The target was a DUF6922 domain-containing protein: MLIENLPKNIFWDIDFSRFDEIKNKRLIIERVFTMGDLADIHKTVQFYGIEIIKKEIVKAGFLDHKTLNWVSKLLSIPKTQFKCFIKIQSNQVHWNF

The starting design was an 88-residue minibinder: SYNSALELFNAFMSLVEQNPEVAEEFKPGEVSFTAEDYEELQNLYRKMKKVDDDDEEAFDKAMEKFMKKLSKIVKALGGNFDFDFADQ

Backbone model:
Amino acid sequence: MLIENLPKNIFWDIDFSRFDEIKNKRLIIERVFTMGDLADIHKTVQFYGIEIIKKEIVKAGFLDHKTLNWVSKLLSIPKTQFKCFIKIQSNQVHWNF
Amino acid sequence: SYNSALELFNAFMSLVEQNPEVAEEFKPGEVSFTAEDYEELQNLYRKMKKVDDDDEEAFDKAMEKFMKKLSKIVKALGGNFDFDFADQ
């Protein structure tokens, strides 16, 4: 399993006995890009493939500002295509009414 | 050509992982990419991730250093994979 080769300390909230890394790929990808090392990113990309990584990371419900910035540059995907960036912008407009 | 820097980074990481001495075979224009370049990239990434959340300026500077090193590696790999320097 991919998760057995990743640092357990970044998945503290996961019950591995019931974990499906195919169904939960978005959570794994978000966690690895937020909290993992380069080797963890490499293993995760090898497991899912680049196209799945790109598809899932733009749908992430939350990426902190620092992670969003460097992932956007790393993947060559504009921040405006990320769900979490679009959500923040929409909330800001709402608040400014 | 490559669609993103991540694709080139992943190819480089796989090559280094499988063949630690292979970096000597990738010497386009007398520039060598080695385990030392990989270690430097890892150190720059770790420095970027260790920056305090409240220090945005330090984070941006560390991220810029990481991205510049990665871009240098990506450009070198792209030249090698174009095979302009296959016999060098």

The site was mostly helical. Binder helix 1 lay against target Leu38, His42, Val45, Ile50, Leu74 and Leu75. Helix 2 covered target Asp37, Leu38, Ile41 and Trp70, while helix 3 met target Lys66, Trp70, Lys73 and Leu74. Every structure and binding effect described here was computed rather than measured. Each trial modified the best design so far, called the incumbent.

With Gln42Leu/Glu56Asp, in trial 1, the binder's predicted hold on the target was essentially unchanged. Leucine rested against target Leu38 as glutamine had. Asp56 gained a hydrogen bond to target His65, while binder Ser14 lost one to target Gln46, perhaps an even trade. The starting design remained the incumbent.

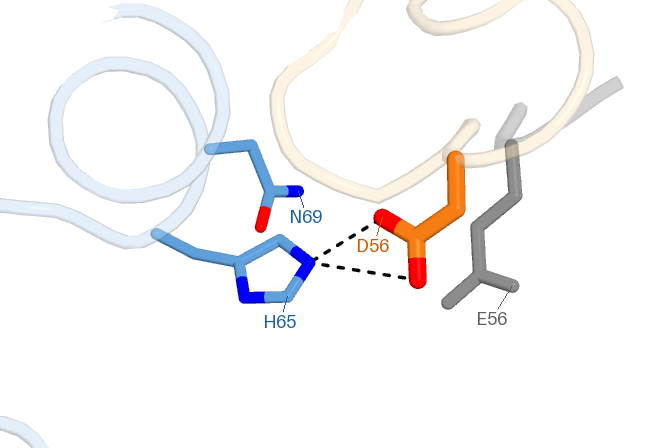
Glu56Asp near target His65 and Asn69, with the old binder laid onto the new pose (old side chain gray, new one orange, target residues blue). The close-ups each come from a single predicted structure, whose polar contacts are dashed; the text counts only contacts that most of the models share.

In trial 2, the binding prediction for Lys49Met/Asp52Gly/Phe59Asn was about level, and the incumbent stayed. Methionine could not make lysine's hydrogen bonds to the backbone of target Phe33 and Thr34, and position 52 remained peripheral. Asn59 gave up packing against target Trp70 but hydrogen-bonded to target Lys66. New contacts from binder Phe66 and Phe81 to target Trp70 and Leu74, respectively, may have offset the losses.

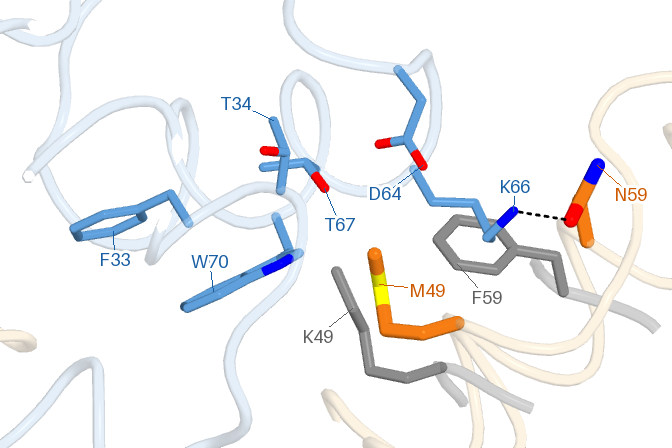
Lys49Met and Phe59Asn among target Phe33, Thr34, Lys66 and Trp70.

Introducing Phe66Gly/Leu70Gln in trial 3 sharply lowered predicted affinity. Binder Phe66 had leaned on target Leu38, whereas binder Leu70 had only grazed target Leu74. The variant could not be placed reliably and was discarded. Removing two hydrophobic side chains and putting glycine into helix 3 may have undermined the fold as well as the interface.

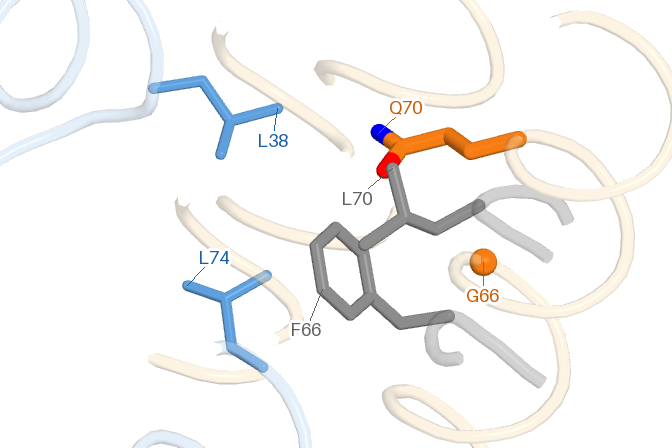
Phe66Gly and Leu70Gln near target Leu38 and Leu74, with the variant laid onto the earlier pose.

With Tyr38Asp/Met48Tyr/Lys49Ser, in trial 4, the modelled hold loosened greatly. Binder Tyr38 had brushed target Ala39, Met48 had rested on target Trp70, and Lys49 had bonded to the target backbone. No dependable pose emerged, and the incumbent stayed. Since trial 2 had tolerated losing those lysine bonds, their loss alone seemed an insufficient explanation.

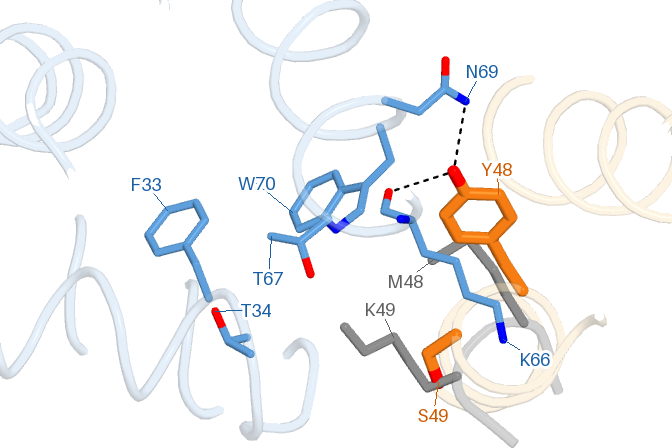
Lys49Ser and Met48Tyr near target Phe33, Thr34 and Trp70.

In trial 5, the computed binding call for Ser14Phe/Tyr38Phe was no real change. Phe14 forfeited serine's hydrogen bonds to target His42 and Gln46, and Phe38 found no lasting partner. Binder Phe66 picked up target Trp70, possibly compensating. Neither change was kept.

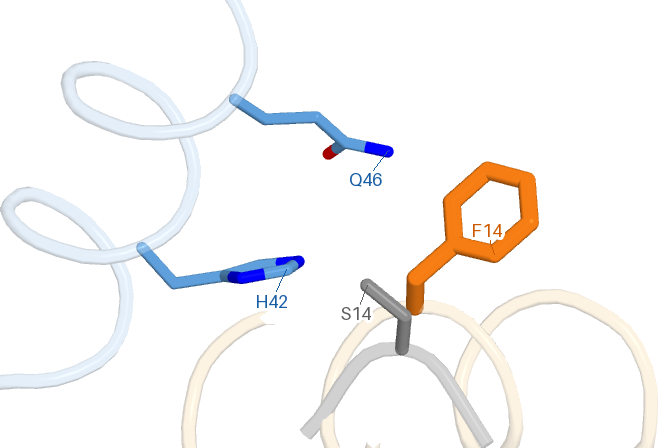
Ser14Phe beside target His42 and Gln46.

Introducing Leu6Val/Gln42Phe/Tyr45Met in trial 6 lowered predicted affinity. Binder Leu6 had nestled among target Val45, Ile50, Leu74 and Leu75, and Gln42 had met target Leu38. Binder Tyr45 had spanned target Asp37, Leu38, Ile41 and Trp70 while hydrogen-bonding to the Gly36 backbone. Smaller side chains at 6 and 45 may have underfilled these surfaces, but the rejected variant's pose was too uncertain to tell.

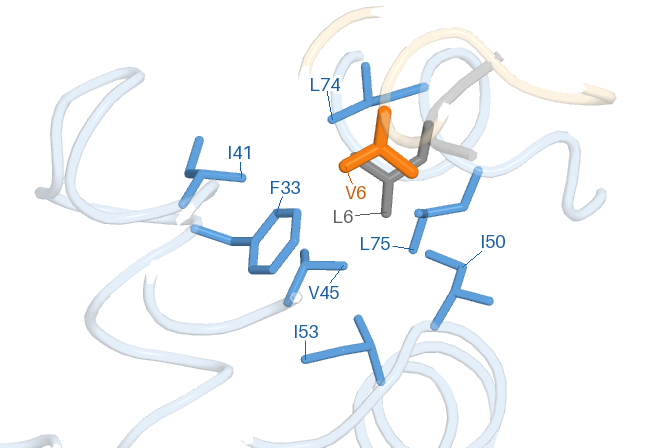
Leu6Val among target Val45, Ile50, Leu74 and Leu75.

With Asn3Met/Glu7Asp, in trial 7, the expected hold was much the same. Position 3 lost only a glancing contact with target Ser76, and the shorter acid at 7 still lay against target Ile50. The incumbent stood.

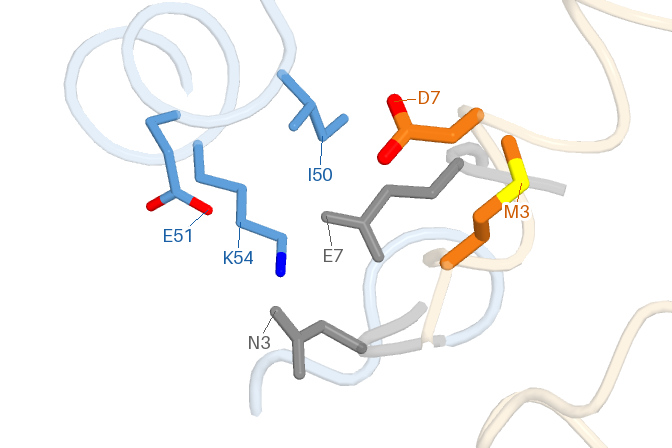
Glu7Asp and Asn3Met with target Ile50, Glu51 and Lys54.

In trial 8, the binding prediction for Glu7Asp/Phe59Met was neither gain nor loss. Asp7 only skimmed target Ile50 and Lys54, while Met59 kept target Lys66 but let go of Trp70. As in trial 2, an aromatic ring at 59 appeared dispensable. The starting design was retained.

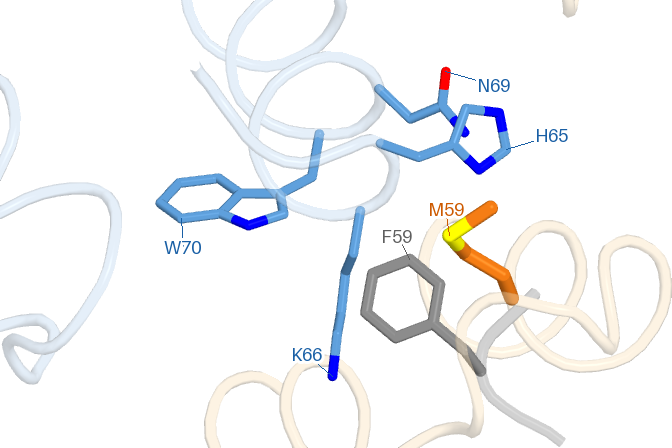
Phe59Met near target His65, Lys66, Asn69 and Trp70.

Introducing Glu17Gln/Asp53Leu/Met67Phe in trial 9 raised predicted affinity, and the variant became the incumbent. In a binder loop, Leu53 exchanged a salt bridge with target Lys66 for packing against His65 and Lys66, plus a backbone hydrogen bond to His65. Phe67 kept methionine's contacts with target Lys73 and Leu74 and added Trp70, which binder Phe66 also reached. Gln17 lay lightly against target His42 and Gln46. Broader nonpolar burial plausibly outweighed the salt bridge, although no single change could be credited.

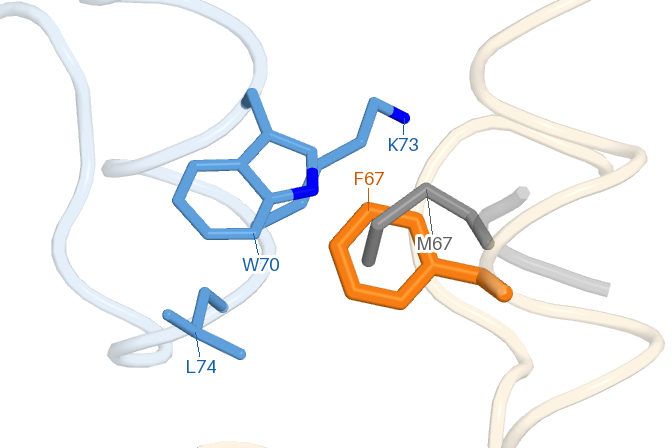
Met67Phe beside target Trp70, Lys73 and Leu74.

With Phe9Leu/Asn10Met, in trial 10, the modelled hold tightened. Binder Phe9 had pressed against target Leu38 and His42, whereas leucine made only faint contact with target Leu38 and Leu74. Met10 extended asparagine's packing on target Val45 to His42, and binder Met13 gained target Leu38. A longer, nonpolar side chain at 10 may have suited this helical face better. Both changes were carried forward.

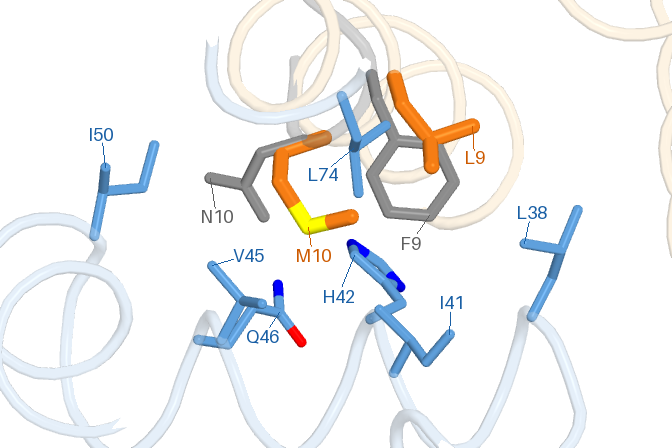
Asn10Met and Phe9Leu near target Leu38, His42, Val45 and Leu74.

In trial 11, the computed binding call for Lys49Tyr/Gln88Glu was a loss. Tyrosine met target Met35 and kept a backbone hydrogen bond to target Lys66, but lacked lysine's bonds to target Phe33, Thr34 and Thr67. Position 88 lost a marginal contact with target Lys73, and binder Leu41 came off target Leu38. Given the earlier tolerance of methionine, a bulky ring may have fitted poorly at 49. The incumbent stayed.

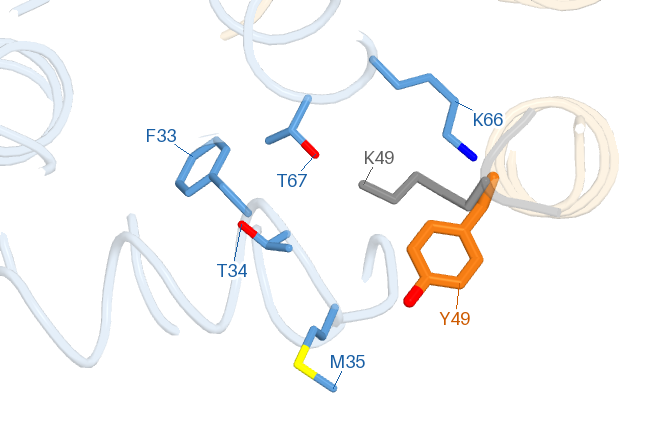
Lys49Tyr among target Phe33, Thr34, Met35, Lys66 and Thr67.

Introducing Ser4Thr/Ser14Asp in trial 12 raised predicted affinity, giving a new incumbent. Thr4 sat against target Leu75, as serine had. In the previous incumbent, Ser14 had hydrogen-bonded only to target His42, whereas aspartate engaged both His42 and Gln46. Its two accepting oxygens may have suited that pair, though threonine's extra methyl could also have helped. Binder Tyr45 lost its bond to the target Gly36 backbone.

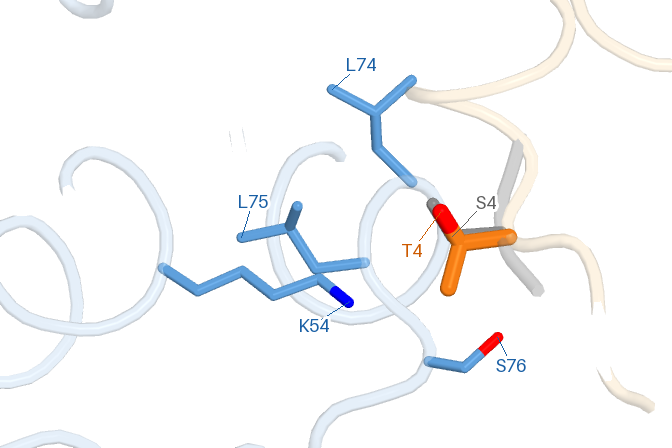
Ser4Thr near target Lys54, Leu74, Leu75 and Ser76.

With Leu6Arg/Met13Phe, in trial 13, the expected hold loosened. Arg6 lost leucine's hydrophobic contacts and its backbone hydrogen bond with target Leu74, while Phe13 lost methionine's contacts with target Leu38 and His42. The binder shifted, detaching its Thr4 and Ala5 as well. A charge was probably unwelcome in the nonpolar patch around position 6, although the ring at 13 may have contributed. Both changes were dropped.

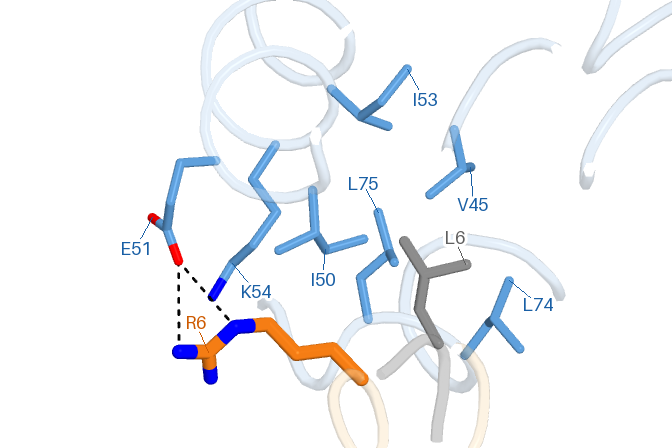
Leu6Arg with target Val45, Ile50, Leu74 and Leu75.

In trial 14, the binding prediction for Pro20Gln/Gln42Leu was about even. Position 20 had no stable target contact in either form, and 42 stayed at the fringe of target Leu38. Binder Tyr45 regained its bond to target Gly36, while binder Gln17 lost target His42 and Gln46, and Lys49 lost target Thr67. The incumbent remained.

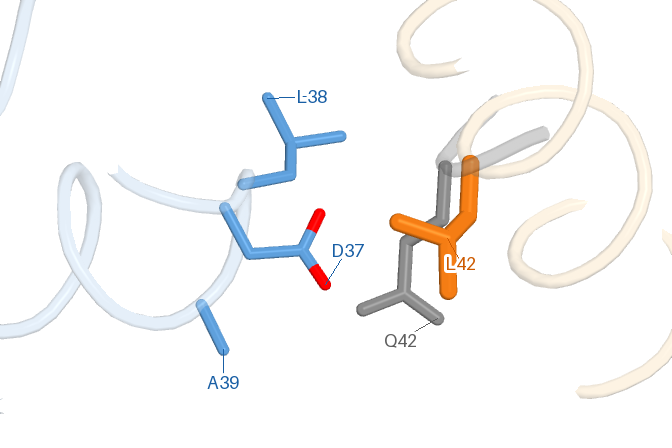
Gln42Leu near target Asp37, Leu38 and Ala39.

Introducing Gln42Leu/Met63Gln in trial 15 kept predicted affinity roughly where it was. Leu42 again hardly engaged the target. Gln63 lost methionine's contact with target Asn69 but still lay along Trp70 and Lys73, adding a hydrogen bond to the Trp70 backbone. Similar length apparently let it stand in for methionine. Neither change was adopted.

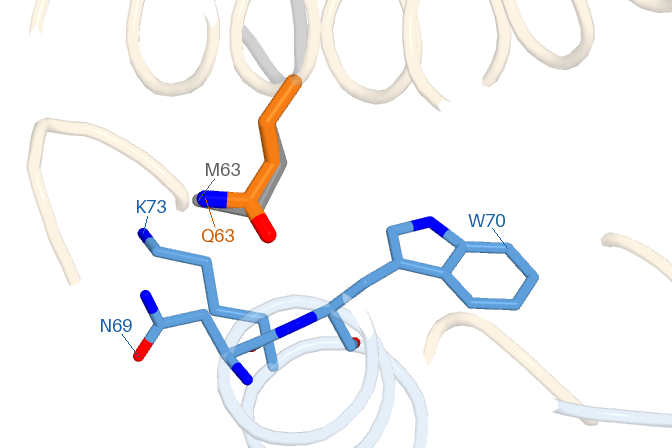
Met63Gln beside target Asn69, Trp70 and Lys73.

With Leu9Ala/Gln42Lys, in trial 16, the modelled hold weakened. In the incumbent, Leu9 had settled against target Leu38, a contact that alanine lost. Lys42 now reached that leucine, but the binder moved, and its Thr4 and Ala5 left target Leu75 and Leu74. Lost bulk at 9 may have unseated helix 1, though the lysine could not be ruled out.

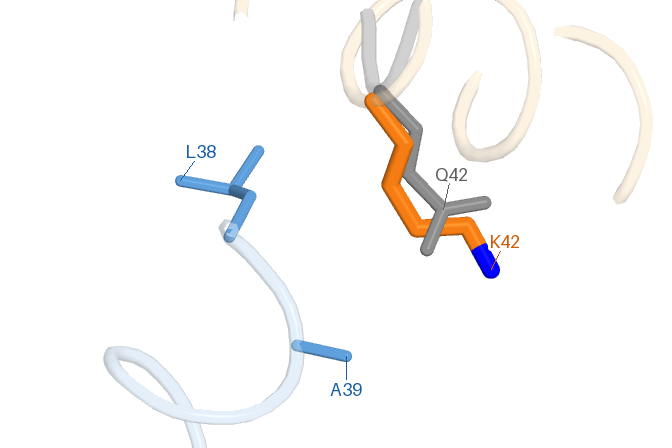
Gln42Lys near target Leu38 and Ala39.

The best design overall came from trial 12. It carried Ser4Thr/Phe9Leu/Asn10Met/Ser14Asp/Glu17Gln/Asp53Leu/Met67Phe and was predicted to bind far better than the start.

Its sequence was: SYNTALELLMAFMDLVQQNPEVAEEFKPGEVSFTAEDYEELQNLYRKMKKVDLDDEEAFDKAMEKFFKKLSKIVKALGGNFDFDFADQ

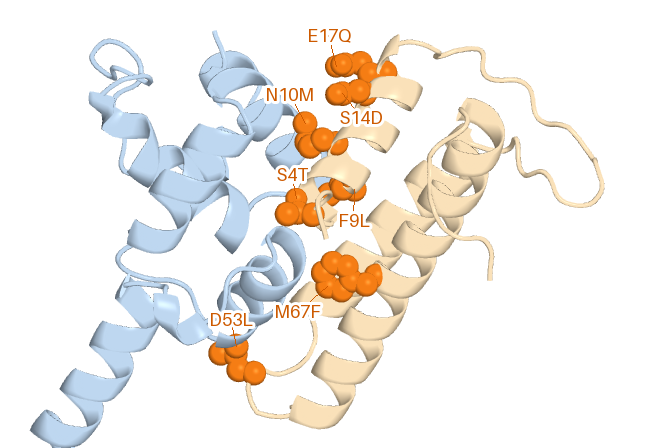
The final complex, with the target pale blue, the binder pale orange and side chains that differ from the start as orange spheres.

Against this target, the predictions favored broad hydrophobic coverage supported by a few polar contacts. On binder helix 1, that meant leucine at 6 for target Val45, Ile50, Leu74 and Leu75, and sizeable nonpolar side chains at 9, 10 and 13 along target Leu38, His42 and Val45. Binder Asp14 and Gln17 supplied polar partners for target His42 and Gln46. On helix 2, Tyr45 and Met48 covered target Trp70, Arg46 paired with target Asp37, and Lys49 bonded to the target backbone. The favored design also placed leucine at 53 against target His65 and Lys66, and phenylalanines at 66 and 67 around target Trp70.

Binder positions 7, 42, 59 and 63 tolerated some substitution. The predictions disfavored combinations that charged or shortened Leu6, stripped bulk from 9, 45 or 66, or put aromatic rings at 13, 48 or 49, although none of those changes was tested alone.